Scientist: How does a binder grip a sheet where greasy and aromatic side chains lie among charged and polar ones? The target is an autotransporter outer membrane beta-barrel domain-containing protein from Campylobacter pinnipediorum, and the binder is a nanobody.

Target: KTKNKLDRMSNNAKFNSTFADIAVDYGYVFQADEDTFVKPIVGLNYSYIKNNEFSERGGLLPIKSDSVTSKSLVAKAGIELRKYVANSNFFYITPAVERELYKQIDDSKINFIGSTNKIVFNADKKKKTYATVSTGADFKLSEALRLNINFGAKTRSKEKYYNGNIGLKYSF

Starting nanobody: QVQLQESGGGLVQPGGSLRLSCAASGTDFSLEYAGWYRQAPGKERELVASILEYDQLNYAESVEGRFTISRDNVKNTLYLQMNSLKPEDTAMYYCRDYPSQSWGQGTQVTVSS

Predicted structure:
Amino acid sequence: KTKNKLDRMSNNAKFNSTFADIAVDYGYVFQADEDTFVKPIVGLNYSYIKNNEFSERGGLLPIKSDSVTSKSLVAKAGIELRKYVANSNFFYITPAVERELYKQIDDSKINFIGSTNKIVFNADKKKKTYATVSTGADFKLSEALRLNINFGAKTRSKEKYYNGNIGLKYSF
Amino acid sequence: QVQLQESGGGLVQPGGSLRLSCAASGTDFSLEYAGWYRQAPGKERELVASILEYDQLNYAESVEGRFTISRDNVKNTLYLQMNSLKPEDTAMYYCRDYPSQSWGQGTQVTVSS
Repeated sequence: KTKNKLDRMSNNAKFNSTFADIAVDYGYVFQADEDTFVKPIVGLNYSYIKNNEFSERGGLLPIKSDSVTSKSLVAKAGIELRKYVANSNFFYITPAVERELYKQIDDSKINFIGSTNKIVFNADKKKKTYATVSTGADFKLSEALRLNINFGAKTRSKEKYYNGNIGLKYSF
Repeated sequence: QVQLQESGGGLVQPGGSLRLSCAASGTDFSLEYAGWYRQAPGKERELVASILEYDQLNYAESVEGRFTISRDNVKNTLYLQMNSLKPEDTAMYYCRDYPSQSWGQGTQVTVSS
């Protein structure tokens, strides 16, 4: 794989990230029928992310990137619908709305090593509102083991985000 | 498989008290979603009291202030303390575990007029 020297002149960098996330939710359960429950939910979520500064080594035009910190406070309101079926299995769907109440996102600032000129990539600082839905199923596999499958979608104007999760819970 | 067995019913004079028990076997009562129902002859089965998520308690208006629902996670038992009983409380009382969709066999409460 030695077709030319430019393929071998790669840039290398090491970087670190720090995360913190705190969420508080409140819900009140109403019984719609014998096996169906409706739970209005409100909540707050604070998130903190810091990507430390880094400098590239090697390569043709190495760069330095300043540290970037992102903080946000998000409120949510939604309604969970949960239906139990045989053997304590249940399905759920939770439509909700999320609103960014506070948002601080640093712009990205980079410079080529050996230069004092910085290039600034501005972060989107507008507070946004999203419509979301989460849905899934929870299955009892044994007296001590449950399987959860969850899907989520989050949208506003031309933005769409999707996620899926599978989890196992063992209780002893 | 959850099996539920009610006990504690009987004949009592108006103003008296009874304590019903519902013992669960085969699987722990979750105690997040369980309740007591009653059915008088010729009437529909009605909710009397329930314990929902995070010990959220609900009572029928006709029994609020007189009945208290509770549970014991160690004994896997749901209780209904019934005070100041009235002839209108006469019914067969059933416990329900919502996640398993199980009912007990019932225990008769009779309040003599």

Colleague: It has to cover nonpolar surface while giving buried polar groups a partner. All structures and binding changes here are computed, not measured. Numbering runs sequentially along each chain, not by an antibody scheme. Each candidate is built on and compared with the best design so far, the template.

Scientist: True or false: Y33F, in CDR1, costs the binder some binding.

Colleague: False; predicted binding is retained. Either ring rests against the target's F37 and Y84, so the hydroxyl seems dispensable. With no gain, the template keeps Y33.

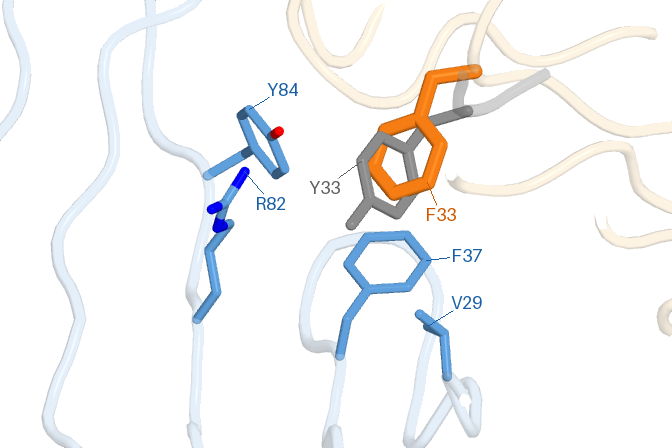
Y33F beside target V29, F37, R82 and Y84, with the old side chain gray, the new one orange and target residues blue. Only one of the repeated predictions is pictured each time, with dashes for its possible hydrogen bonds; the text follows the consensus of the predictions, so the two can differ.

Scientist: Rate T27N+P99E as positive, negative or null for affinity.

Colleague: Negative, the model suggests. In the template, T27 in CDR1 grazes target K140 and E143, while P99 in CDR3 lies against target Y84 and S88 and shares a backbone hydrogen bond with S88. The candidate has no reliable placement, so contacts cannot explain the loss. It is dropped.

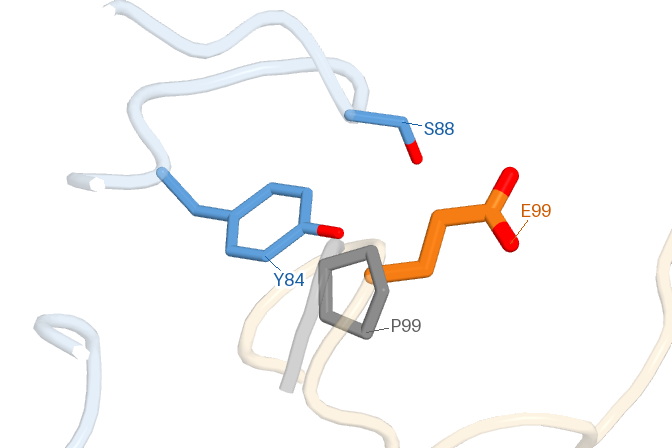
P99E, laid onto the earlier design's pose, near target Y84 and S88.

Scientist: Is T27Y+L52W+P99L a stronger binder than the template?

Colleague: No, it is predicted to be weaker. It enlarges the same two residues along with L52, which touches target V29 and F37 from CDR2. Its binding geometry is uncertain, and no single replacement can be blamed. The template stands.

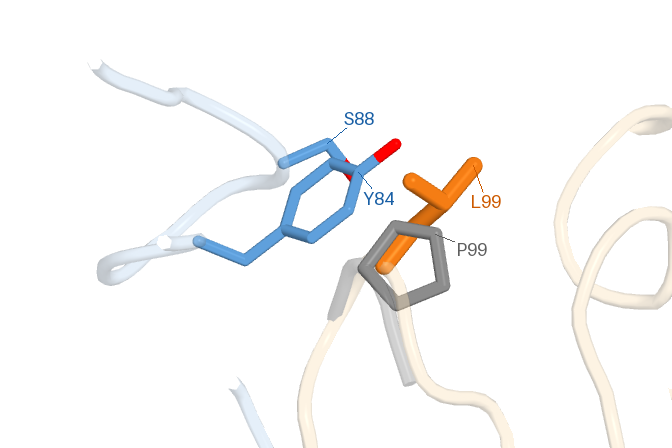
P99L, overlaid on the earlier design's pose, with target Y84 and S88.

Scientist: Does T27E+P99L improve affinity?

Colleague: No, modelled affinity drops, again without a trustworthy pose, and it is set aside. These three candidates all alter both T27 and P99, so the effects of those positions remain entangled.

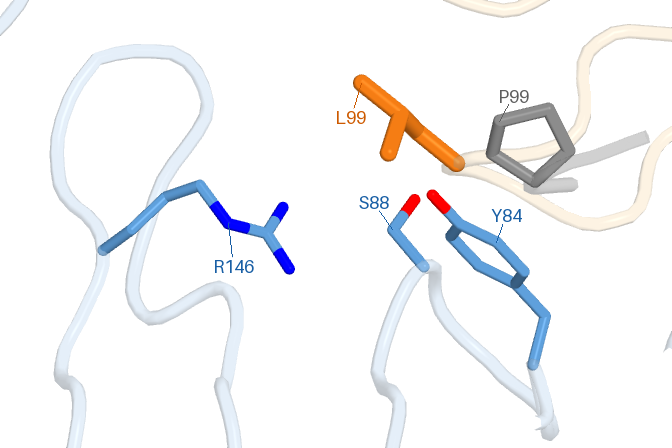
P99L near target Y84, S88 and R146.

Scientist: Is L52Y a gain or a loss for binding?

Colleague: A large predicted gain. Tyrosine keeps leucine's contacts with target V29 and F37 and adds a hydrogen bond to target Q31. The binder's Y33 and E53 also settle against V29. A flat ring with a polar tip plausibly suits this nonpolar patch edged by an amide. This becomes the template.

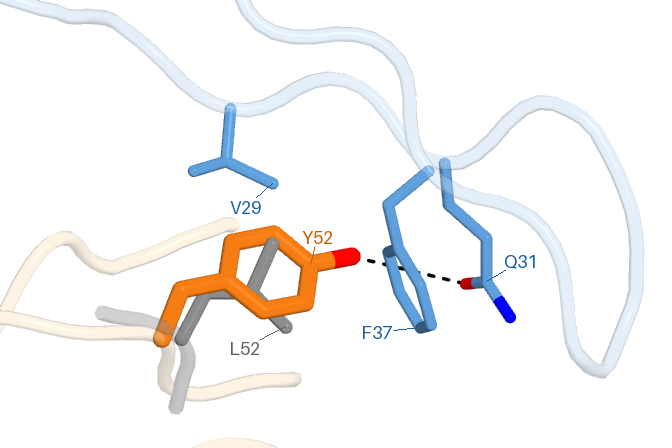
L52Y with target V29, Q31 and F37.

Scientist: True or false: L31F+L57T costs some binding.

Colleague: False; it gains binding in the model, and both replacements carry forward. Binder position 31, in CDR1, has no lasting target contact before or after, and position 57, in CDR2, gives up a faint touch on target Y28. Meanwhile target Q31 gains a hydrogen bond from binder S50 and packing from Y52. The benefit looks indirect and cannot be assigned to either replacement.

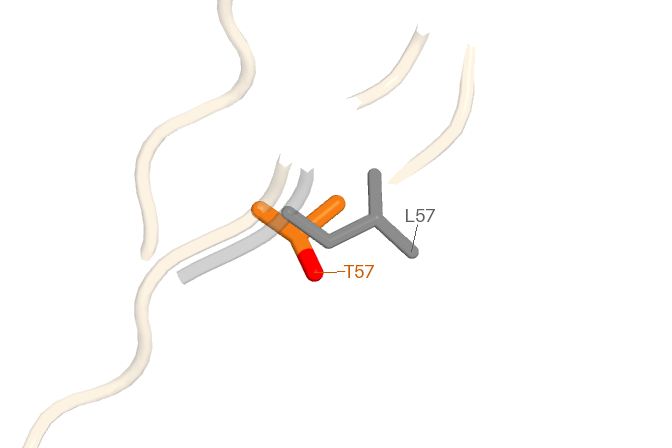
L57T, with no target residue close enough to be drawn.

Scientist: How does Y52L+Q56R rate for affinity: positive, negative or null?

Colleague: Strongly negative, by prediction. It removes the tyrosine lying over target V29, Q31 and F37, and a CDR2 glutamine that contacts target Y28 and V29 and hydrogen bonds to the V29 backbone. No dependable pose emerges, and either replacement could be responsible. Neither is kept.

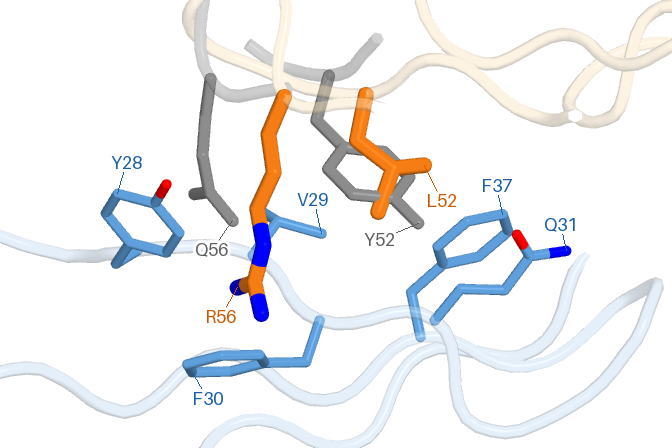
Y52L+Q56R with target Y28, V29, F30, Q31 and F37.

Scientist: Is Y52L alone stronger than the template?

Colleague: No, it is computed to be far weaker. Leucine still reaches target V29 and F37, but loses both the packing and the hydrogen bond with Q31, and binder Y33 trades target V29 for Y84. Nonpolar contact from leucine apparently falls short of what tyrosine supplies, so Y52 stays.

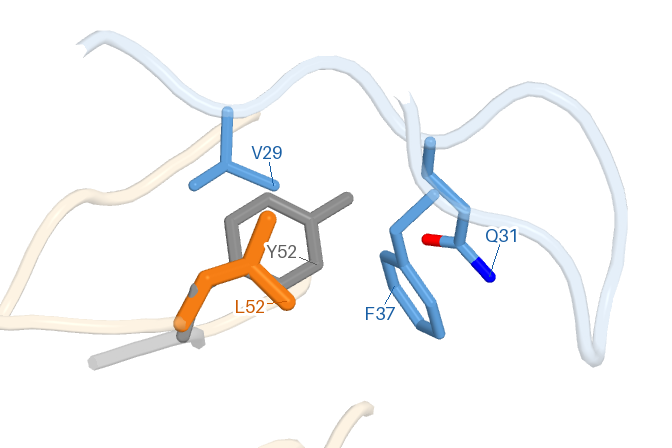
Y52L with target V29, Q31 and F37.

Scientist: Tell me whether Y98M, in CDR3, improves affinity.

Colleague: No, predicted affinity is steady, and the template is unchanged. Methionine still covers target Q31 and F37, without tyrosine's hydrogen bond to Q31 or contact with E34. Binder S50 and Y52 lose their hydrogen bonds to Q31 too, which suggests that this bond alone does not explain the value of Y52.

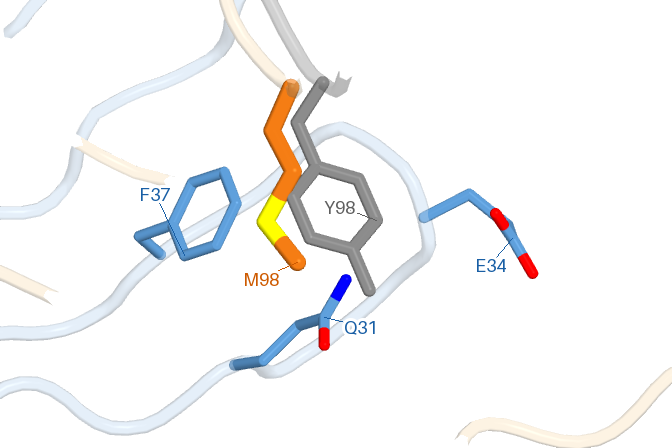
Y98M with target Q31, E34 and F37.

Scientist: Is P99S+Q101I a gain or a loss, in your view?

Colleague: Seemingly a loss, as modelled. Serine preserves the backbone bond to target S88 but lacks proline's contact with Y84. Isoleucine, also in CDR3, touches target A86 but cannot make glutamine's hydrogen bond to the Y84 backbone. Binder S50 and Y52 also lose contacts with target Q31. A looser hold around Y84 may be the cost, and the pair is discarded.

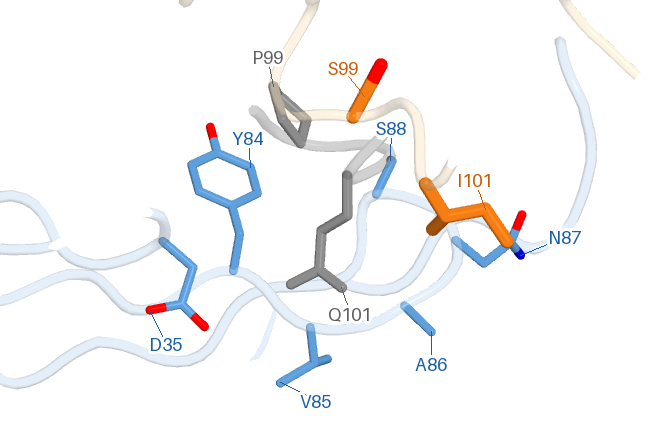
P99S+Q101I with target D35, Y84, V85, A86, N87 and S88.

Scientist: True or false: F31L+Y52E+Q101G costs some binding.

Colleague: True, much predicted binding is lost, and the template stays. The candidate reverses L31F, puts a charge where Y52 covers target V29 and F37, and removes the side chain bonded to the target's Y84 backbone. Burying a carboxylate there could be costly, but with three replacements and no credible pose, that is only an inference.

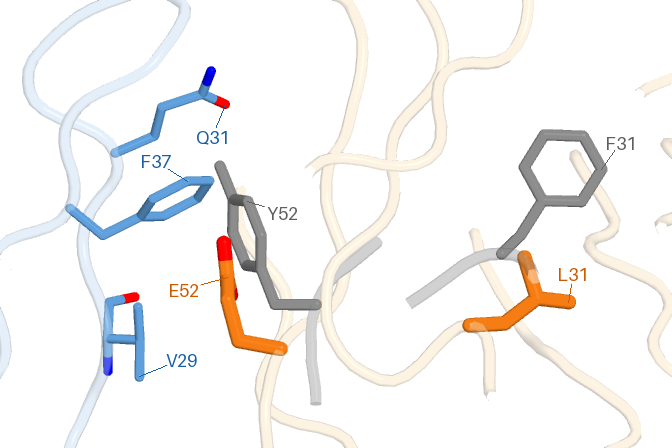
F31L+Y52E with target V29, Q31 and F37.

Scientist: Rate Q56R by itself: positive, negative or null.

Colleague: Strongly negative in the prediction, so Q56 stays. Glutamine fits against target Y28 and V29 and bonds to that strand's backbone, whereas the arginine candidate finds no convincing placement. A longer, charged side chain probably cannot reproduce the amide's fit.

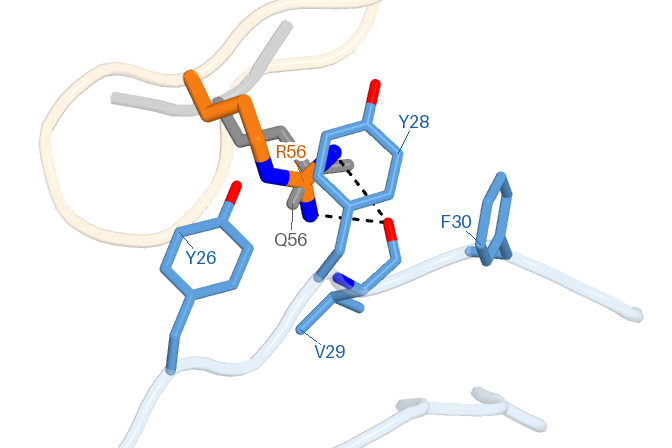
Q56R with target Y26, Y28, V29 and F30.

Scientist: Is E53D+P99K a stronger binder than the template?

Colleague: No, it is predicted to be equivalent and is not adopted. Aspartate in CDR2 keeps the salt bridge to target K39 but no longer touches V29. Lysine lies along target Y84 and F90, loses the S88 backbone bond and approaches the like charge of R146. Several contacts with target Q31 fade, while binder D28 gains bonds to target K169 and S171, and binder Q1 to target E143. These changes may offset each other.

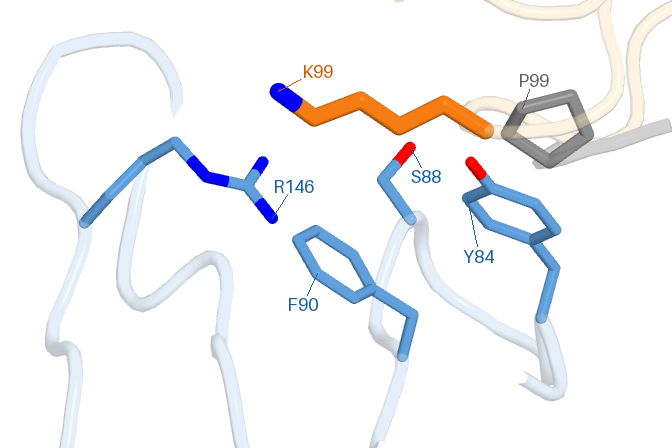
P99K with target Y84, S88, F90 and R146.

Scientist: Does D28E+S30G+N58K improve affinity?

Colleague: Yes, computed affinity improves, making this the template. D28, in CDR1, only brushes target E143. E28 nestles against target E143, A144 and S171, and its backbone hydrogen bonds to E143 and S171, despite the nearby negative charge of E143. Binder G26 gains a backbone bond to target K140, and F29 gains target A144 and L145, though S50 loses its bond to target Q31. Positions 30 and 58 make no consistent contact before or after. Glycine may help CDR1 settle, but no replacement is tested alone.

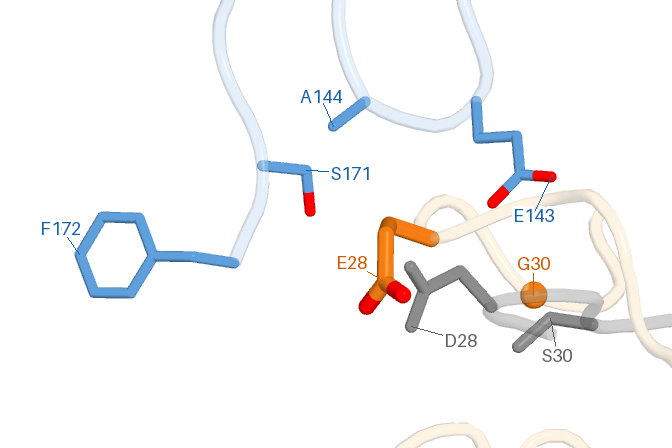
D28E+S30G with target E143, A144, S171 and F172.

Scientist: Is Y33L+Y98L a gain or a loss?

Colleague: Seemingly neither; a predicted wash, so the template holds. L33 keeps target F37 and Y84 but loses V29, and L98 keeps only F37. Binder Y52 loses packing against target Q31 and F37, and P99 its backbone bond to target S88. New contacts from binder Y54 to target Y26 and G27 may compensate.

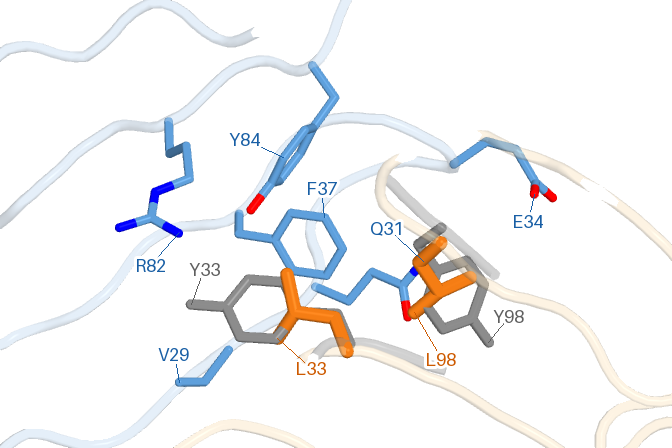
Y33L+Y98L with target V29, Q31, E34, F37, R82 and Y84.

Scientist: Which design comes out best overall?

Colleague: The one carrying L52Y, L31F+L57T and D28E+S30G+N58K. It is predicted to bind far better than the start, with a confidently modelled interface.

Final nanobody: QVQLQESGGGLVQPGGSLRLSCAASGTEFGFEYAGWYRQAPGKERELVASIYEYDQTKYAESVEGRFTISRDNVKNTLYLQMNSLKPEDTAMYYCRDYPSQSWGQGTQVTVSS

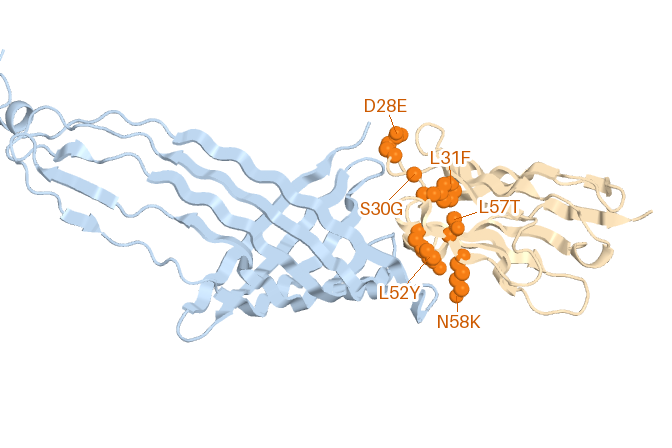
The final complex, with the target pale blue, the binder pale orange and side chains that differ from the start as orange spheres.

Scientist: So what does this target want from a binder?

Colleague: The predictions most clearly favor two CDR2 residues: tyrosine at 52, over target V29, Q31 and F37, and glutamine at 56, against the V29 backbone. Binder positions 33 and 98 tolerate the other nonpolar side chains tried, all of which still cover target F37. Either acid at 53 reaches target K39. Salt bridges from binder E32 to target R82 and binder R96 to target E34 are present but untested.

They also favor CDR1 lying against the target's E143 and A144 loop through E28 and F29, and CDR3 staying against target Y84, as it does with P99 and Q101. They argue against leucine at 52 and arginine at 56 and, less certainly because the replacements come in groups, against glutamate or tryptophan at 52 and changing P99 together with T27 or Q101.